# Nanobody mutants against a streptococcal phosphate transporter

Target, the sodium-dependent phosphate transporter from Streptococcus (possibly one domain of it): MLTNILDSSRDLERIGDHTEALLNLTDYLQRKNVEFSDAALKELEEVYRQTSDFIKDALDSVENNDIEKARSLVERHEAINKIERVLRKTHIKRLNKGECSTQVGVNFIDIISHYTRVSDHAMNLAEKVFAEQI

Starting nanobody, numbered sequentially along the chain: QVQLQESGGGLVQAGGSLRLSCAASGTDLRIYLSGWYRQAPGKEREFVATIDRDDDTDYADSVKGRFTISRDNAKNTVYLQMNSLKPEDTAVYYCAVLGVDSDSPGYARTYWGQGTQVTVSS

The two are predicted to dock like this:
């Protein structure tokens, strides 16, 4: 019990850290007037929505001790990770072909990495819900 | 409601060819990854091939050089061309699609077809 409480506190702290990093990165990109293409913005919005809904549902499963909801999140987490891998490959190709600037491509990948890190920590929280029932 | 319809399975002699098709219907999907998996009797479902939205492909070692995955974006259809078929390719072949329903946005899901039987005789 104590180990799960300490691990959950660290996962919540890591979610906060990545959220703060995203806010700082967003402010930096606005100051530098970095412009993503319409396609890249749509991709960022989609990952944001998937991750945001996932975190909300993971926290809800912890708050309500909802074992079935927590178990259902495993496949969603895998889907988010697969989407991240597809988008990462897409943007590496854009960089290699000179179809976006290094600044645009690197920052896109960095944003997506922060989103997926948040989802990883949220999944760790949800896993404790169904692991405790064993 | 998303539905995946496989077709093109059947009985074929070793060394022969088949072309599987998987058409998505019922709603518009924003597709990130499509693929084929197969399950032989008494075995676990195994990966065969994938294609992403940039047409990058990946294949299981056992089918490289013999199978080709492709897609038609206009029809939301994925194909598997299977050449030089062997008896060990006998299995139920399943289409799988990772996507988001564009008409009722929710979370991303992997959708599965019902499967089509491929039988390769000696």
């Amino acid at each position: 019990m104590l180990t799960n409480i300490l691990d959950s506190s660290r996962d919540l702290e890591r979610i906060g850290d990545h959220t703060e990093a995203l806010l700082n990165l967003t402010d930096y990109l606005q100051r530098k007037n970095v412009e993503f293409s319409d396609a890249a913005l749509k991709e960022l919005e989609e990952v944001y929505r998937q991750t945001s809904d996932f975190i909300k549902d993971a926290l809800d499963s912890v708050e309500n001790n909802d074992i079935e909801k927590a178990r259902s999140l495993v496949e969603r987490h895998e889907a988010i990770n697969k989407i991240e891998r597809v988008l990462r490959k897409t943007h590496i190709k854009r960089l290699n072909k000179g179809e976006c600037s290094t600044q645009v491509g690197v920052n896109f990948i960095d944003i997506i990495s922060h989103y997926t890190r948040v989802s990883d920590h949220a999944m760790n929280l949800a896993e404790k819900v169904f692991a405790e029932q064993i | 409601q998303v539905q995946l319809q496989e077709s093109g399975g059947g009985l074929v002699q070793a060394g022969g060819s088949l072309r599987l098709s998987c058409a998505a219907s019922g709603t518009d999907l924003r597709i990130y990854l499509s693929g084929w998996y197969r399950q032989a009797p008494g075995k676990e479902r195994e990966f065969v091939a994938t294609i992403d939205r940039d047409d990058d492909t990946d294949y299981a070692d056992s089918v490289k050089g013999r199978f080709t995955i492709s897609r038609d974006n206009a029809k939301n259809t994925v194909y598997l061309q299977m050449n030089s078929l062997k008896p060990e390719d006998t299995a139920v072949y399943y289409c799988a699609v990772l996507g988001v329903d564009s008409d009722s946005p929710g979370y991303a899901r992997t959708y599965w077809g019902q499967g089509t039987q491929v039988t390769v005789s000696s």

All structures were modeled rather than measured, so every effect on binding is a prediction.

## 1. Y32S, R53H and A108L

Together, Y32S, R53H and A108L were computed to be strongly unfavorable, and the starting design remained the running best. In that design, nanobody Tyr32 (CDR1) rested on target Ile83, Arg53 (CDR2) formed a salt bridge with target Glu43, and the Ala108 backbone (CDR3) hydrogen-bonded to target Gln50. The mutant could not be placed reliably. Losing an aromatic ring and a positive charge may have contributed.

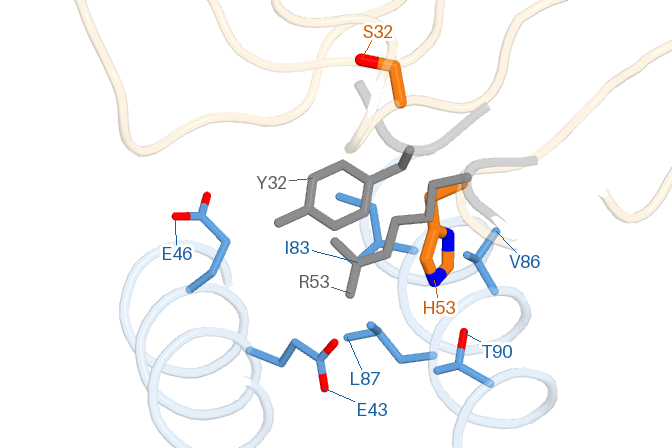
R53H and Y32S overlaid on the earlier pose near target Glu43, Ile83 and Val86, with old side chains gray, new ones orange and target residues blue. Only one of the repeated predictions is pictured each time, with dashes for its possible hydrogen bonds; the discussion ignores those that don't recur across predictions.

## 2. L98I

L98I was computed to be strongly favorable and became the running best. Like leucine, Ile98 in CDR3 lay against target Ala79, Lys82 and Ile83. The differences arose nearby: nanobody Val100 gained contact with target Glu46, and Ala108 with target Ala79 and Ile80, while Gly106 lost a backbone hydrogen bond to target Arg49. Isoleucine branches closer to the backbone, which may have seated the loop more snugly on this largely nonpolar helical surface.

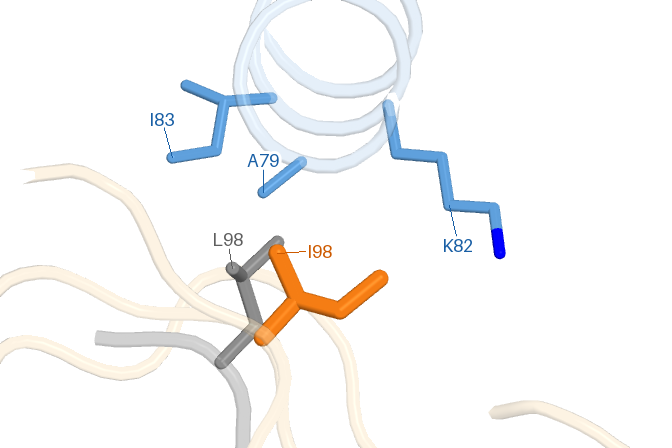
L98I beside target Ala79, Lys82 and Ile83.

## 3. L33E, D54Y and G106K

Combining L33E, D54Y and G106K gave a large unfavorable change in predicted binding. In the running best, nanobody Leu33 (CDR1) contacted target Val86, Asp54 (CDR2) hydrogen-bonded to target Thr90, and the Gly106 backbone bonded to target Gln50. No dependable model of the mutant complex emerged, leaving the cause unresolved.

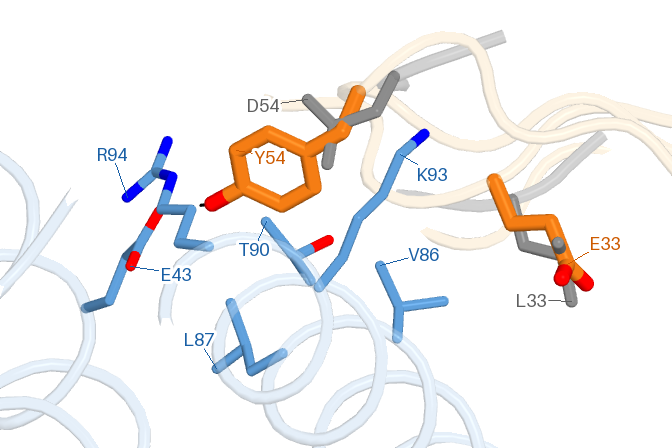
D54Y and L33E near target Glu43, Val86, Thr90 and Arg94.

## 4. Y32F, L33E and G106K

The mutant carrying Y32F, L33E and G106K was computed to be highly unfavorable. Nanobody Phe32 preserved tyrosine's contacts with target Ile83 and Leu87, and Lys106 kept the backbone bond to target Gln50. Glu33 lacked leucine's contact with target Val86 and found no stable partner. That loss alone did not clearly explain so large a decline.

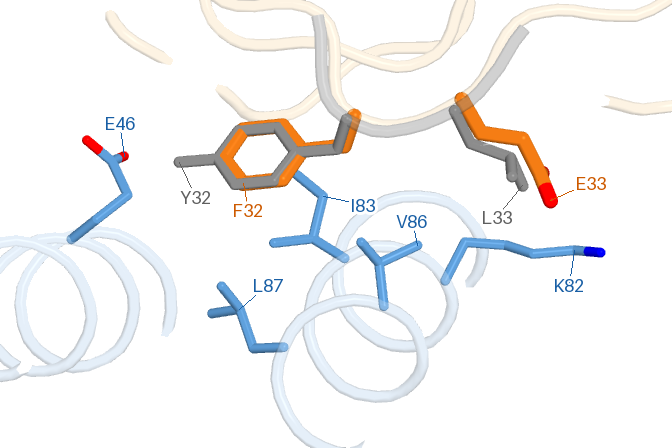
Y32F and L33E near target Ile83, Val86 and Leu87.

## 5. D56E

D56E was computed to be unfavorable. Nanobody Asp56 in CDR2 had formed salt bridges with target Lys89 and Lys93, whereas Glu56 only grazed Lys93 in a shifted pose. Because the charge was unchanged, the extra methylene probably placed the carboxylate poorly for these lysines.

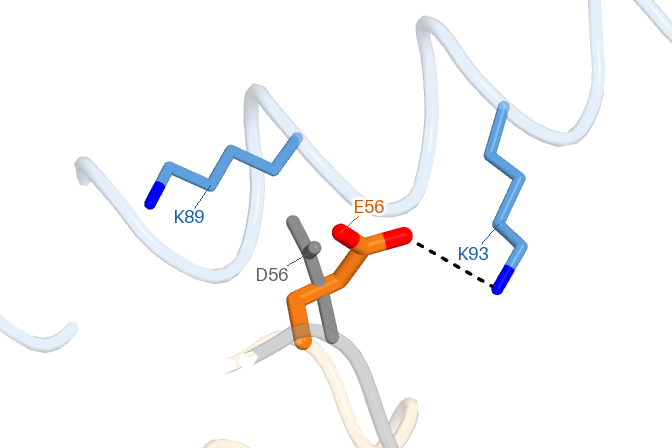
D56E beside target Lys89 and Lys93.

## 6. G106Q

For G106Q, the computed effect was strongly unfavorable. Nanobody Gln106 lay against target Arg49 and Asp53, but glycine's backbone bond to target Gln50 disappeared. So did the bond from nanobody Ala108 to Gln50 and the contact of Val100 with target Glu46. CDR1 gained a hydrogen bond from Tyr32 to target Glu46 and a contact from Leu33 to target Lys82, although its Arg30 approached the like-charged target Lys42. These gains apparently could not replace the CDR3 anchoring at Gln50.

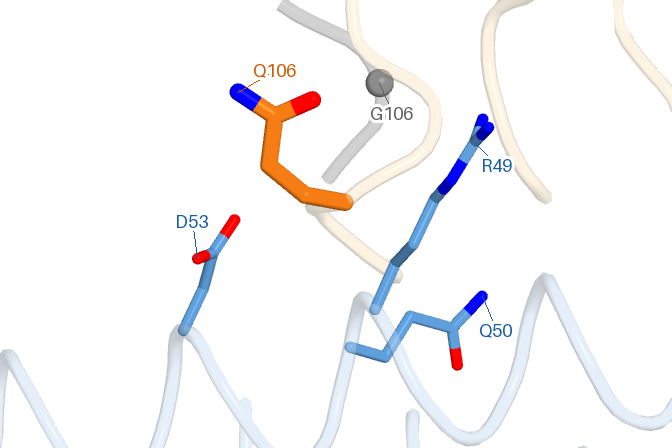
G106Q near target Arg49, Gln50 and Asp53, with the old binder overlaid on the new pose.

## 7. V100R, A108M and R109W

The CDR3 mutations V100R, A108M and R109W were jointly computed to be very unfavorable. The nanobody adopted another pose, abandoning the contacts of Val100 with target Glu46 and of Ala108 with target Gln50, Ala79 and Ile80. Arg100 paired with target Asp110, Met108 lay against target Val106, Ile109 and Asp110, and Trp109 had no persistent partner. The bulkier loop may no longer have fitted its original site.

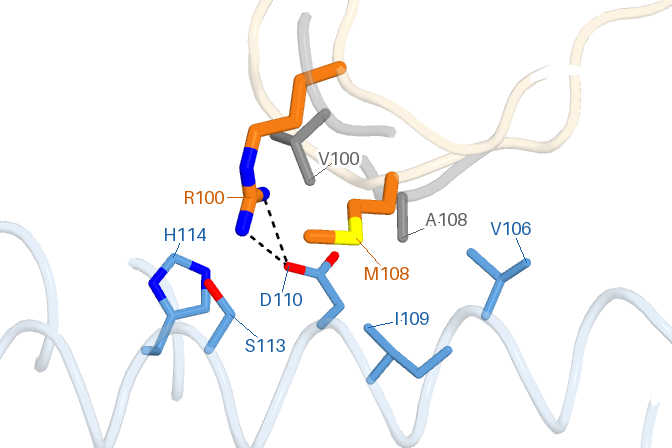
A108M and V100R near target Val106, Ile109 and Asp110, with the old binder overlaid on the new pose.

## 8. L33A, R53T and Y107M

Predicted binding changed sharply and unfavorably with L33A, R53T and Y107M. Nanobody Leu33 had contacted target Val86, Arg53 had paired with target Glu43, and Tyr107 in CDR3 had rested on target Arg76. In the mutant's different pose, Ala33 only brushed target Ile92, and neither Thr53 nor Met107 engaged the target consistently. Trimming side chains across the loops probably removed too much support at once.

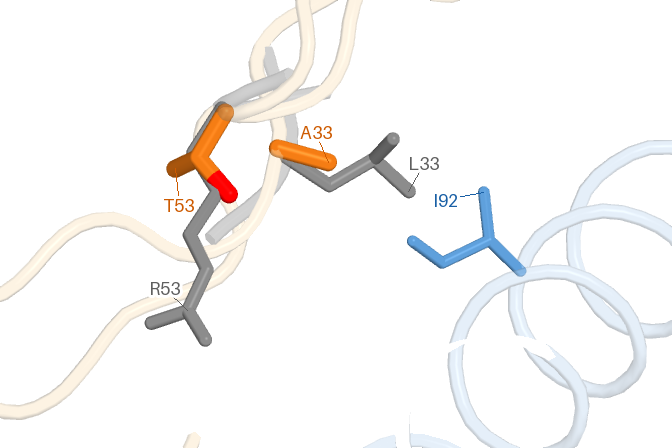
R53T and L33A with target Ile92, the old binder overlaid on the new pose.

## 9. L29F, V100I and G106K

As a set, L29F, V100I and G106K were computed to be favorable, and all were carried into the running best alongside L98I. Nanobody Ile100 retained valine's contact with target Glu46 and also reached target Gln50 and Ile83. Lys106 preserved the backbone bond to Gln50, and position 29 in CDR1 made no lasting contact before or after. Nanobody Arg53 also no longer sat near the like-charged target Arg94. Fuller packing by isoleucine was a plausible contributor, but no mutant isolated it.

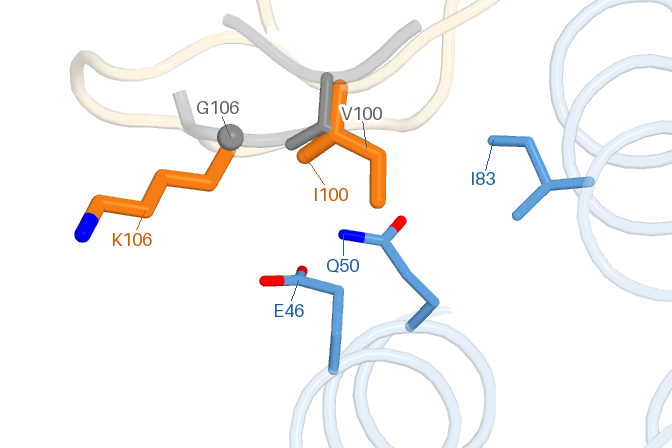
V100I and G106K near target Glu46, Gln50 and Ile83.

## 10. L33E, I100V and S102R

Introducing L33E, I100V and S102R was computed to be strongly unfavorable, and the resulting pose was too uncertain to interpret. The mutations altered nanobody Leu33, which had contacted target Val86, and shortened Ile100, which had spanned target Glu46, Gln50 and Ile83. Ser102 in CDR3 had lacked a regular partner. Valine had been accommodated at position 100 earlier, so that reversion seemed an insufficient explanation.

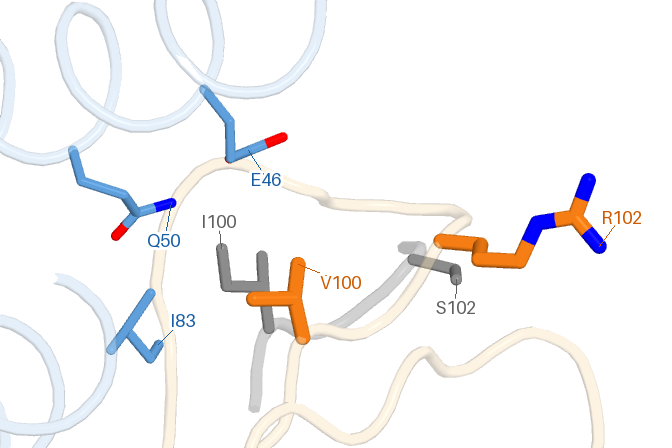
I100V and S102R overlaid on the earlier pose near target Glu46, Gln50 and Ile83.

## 11. D54Y, Y107W and A108P

With D54Y, Y107W and A108P, the computed change was large and unfavorable. The nanobody relocated: Tyr54 met target Arg88 instead of Thr90, Trp107 left target Arg76 for Tyr28, Lys32 and Gln103, and Pro108 contacted target Val106. Proline restricts the backbone and lacks an amide hydrogen, so it may have disrupted the bond that nanobody Ala108 had made to target Gln50.

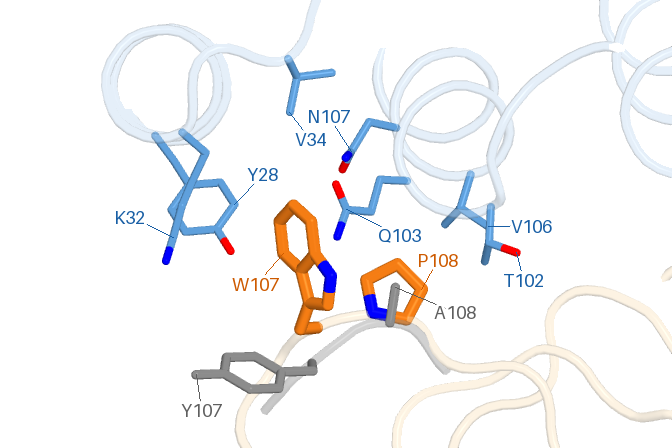
A108P and Y107W near target Tyr28, Lys32, Gln103 and Val106, with the old binder overlaid on the new pose.

## 12. D56S, I100G and T110N

The combination of D56S, I100G and T110N was computed to be very unfavorable and yielded no trustworthy pose. Serine removed the charge that paired nanobody Asp56 with target Lys89, and glycine eliminated the Ile100 side chain while loosening the backbone. Either seemed more consequential than replacing nanobody Thr110 in CDR3, which had only skimmed target Glu75 and Ala79.

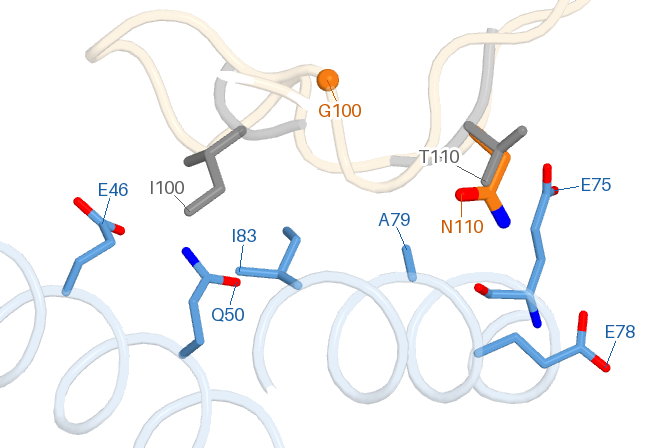
I100G and T110N overlaid on the earlier pose near target Glu46, Gln50, Ala79 and Ile83.

## 13. Y32M, D56E and Y107E

A strongly unfavorable effect was computed for Y32M, D56E and Y107E. In a different pose, nanobody Met32 contacted target Val106 and Asp110 rather than Ile83 and Leu87. Glu56 paired with target Arg85 instead of Lys89, and Glu107 left target Arg76 and scarcely reached target Tyr28. Removing the aromatic rings probably compounded the penalty already seen for D56E.

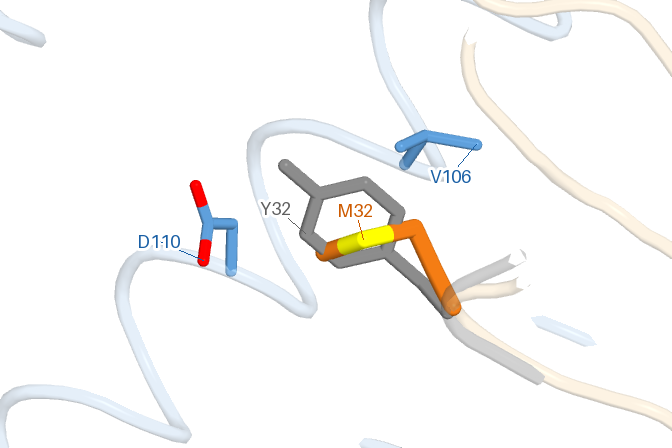
Y32M near target Val106 and Asp110, with the old binder overlaid on the new pose.

## 14. L33E

On its own, L33E was computed to be roughly neutral, and it was not retained. Nanobody Glu33 kept leucine's contact with target Val86 and added a salt bridge to target Arg85. The cost of desolvating the carboxylate may have offset that gain. The earlier declines involving L33E therefore probably depended on the accompanying mutations or the background sequence.

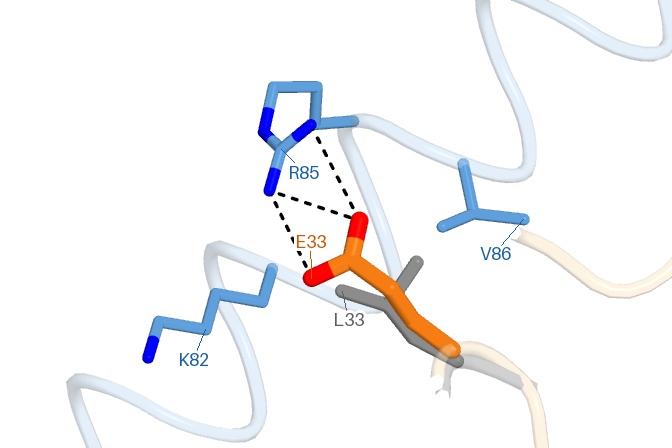
L33E beside target Lys82, Arg85 and Val86.

## 15. Y32E, L33I and R109K

Y32E, L33I and R109K together were computed to be highly unfavorable, and the complex could not be modeled with confidence. Replacing nanobody Leu33, beside target Val86, and Arg109, marginally in contact with target Ala79, was chemically conservative. Y32E was the likelier cause, since it put a charge where a ring had covered the nonpolar target residues Ile83 and Leu87.

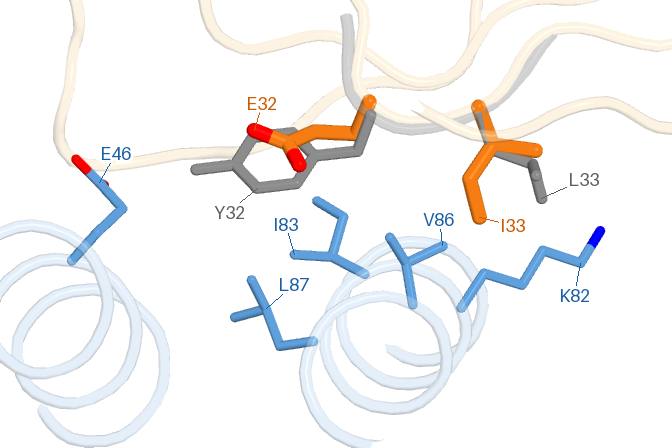
Y32E and L33I overlaid on the earlier pose near target Ile83, Val86 and Leu87.

## 16. Y32F, R53L and D54Y

The mutant with Y32F, R53L and D54Y was computed to be favorable and became the running best. Nanobody Phe32 still covered target Ile83 and Leu87. Leu53 gave up arginine's salt bridge to target Glu43 and made only light contacts. Tyr54 replaced aspartate's hydrogen bond to target Thr90 with bonds to target Glu43 and Arg94, and lay against all of these residues. Nanobody Arg30 (CDR1) settled against target Glu46 and the like-charged Lys42, while Ile100 lost contact with Glu46. Tyr54 may have compensated for the lost salt bridge, although its contribution was not isolated and earlier mutants containing it had fared poorly.

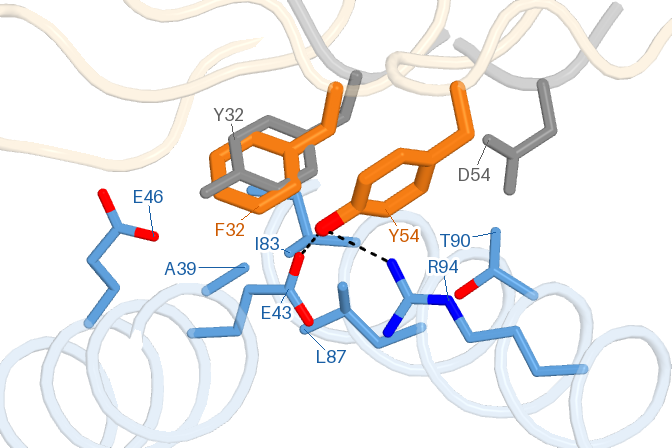
Y32F and D54Y near target Glu43, Ile83, Leu87, Thr90 and Arg94.

## Final design and target preferences

Mutant 16 was the best design overall, carrying L29F, Y32F, R53L, D54Y, L98I, V100I and G106K. Its interface was modeled confidently, and its predicted binding was far more favorable than that of the starting nanobody.

Final sequence: QVQLQESGGGLVQAGGSLRLSCAASGTDFRIFLSGWYRQAPGKEREFVATIDLYDDTDYADSVKGRFTISRDNAKNTVYLQMNSLKPEDTAVYYCAVIGIDSDSPKYARTYWGQGTQVTVSS

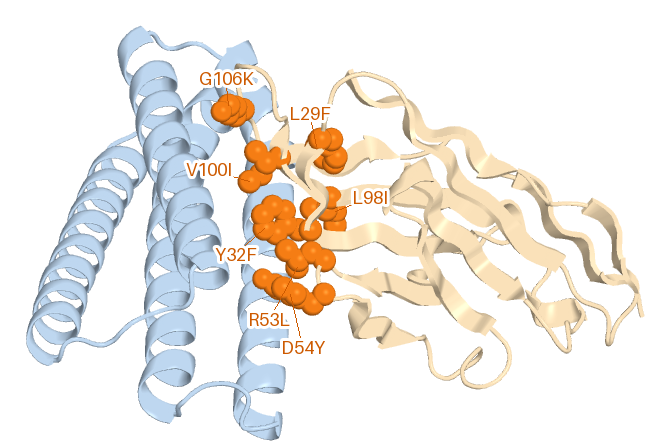
The final complex, with the target pale blue, the nanobody pale orange and side chains that differ from the start shown as orange spheres.

The predictions favored nonpolar coverage of the target helix bearing Ala79, Ile83, Val86 and Leu87. This came from an aromatic ring at nanobody position 32, leucine at 33 (where glutamate could be tolerated) and isoleucine at 98 and 100. Only L98I was shown to be favorable by itself. In CDR3, the better designs kept backbone hydrogen bonds from positions 106 and 108 to target Gln50, with glycine or lysine at 106, a small alanine at 108, and Tyr107 against target Arg76.

At the polar edges, the models favored nanobody Arg30 paired with target Glu46, the short Asp56 near target Lys89 and Lys93, and, alongside Phe32 and Leu53, a Tyr54 linking target Glu43 and Arg94. They argued most directly against D56E and G106Q. On the weaker evidence of combined mutations, they also disfavored removing the rings at 32 or 107, glycine or arginine at 100, and bulkier residues or proline at 108.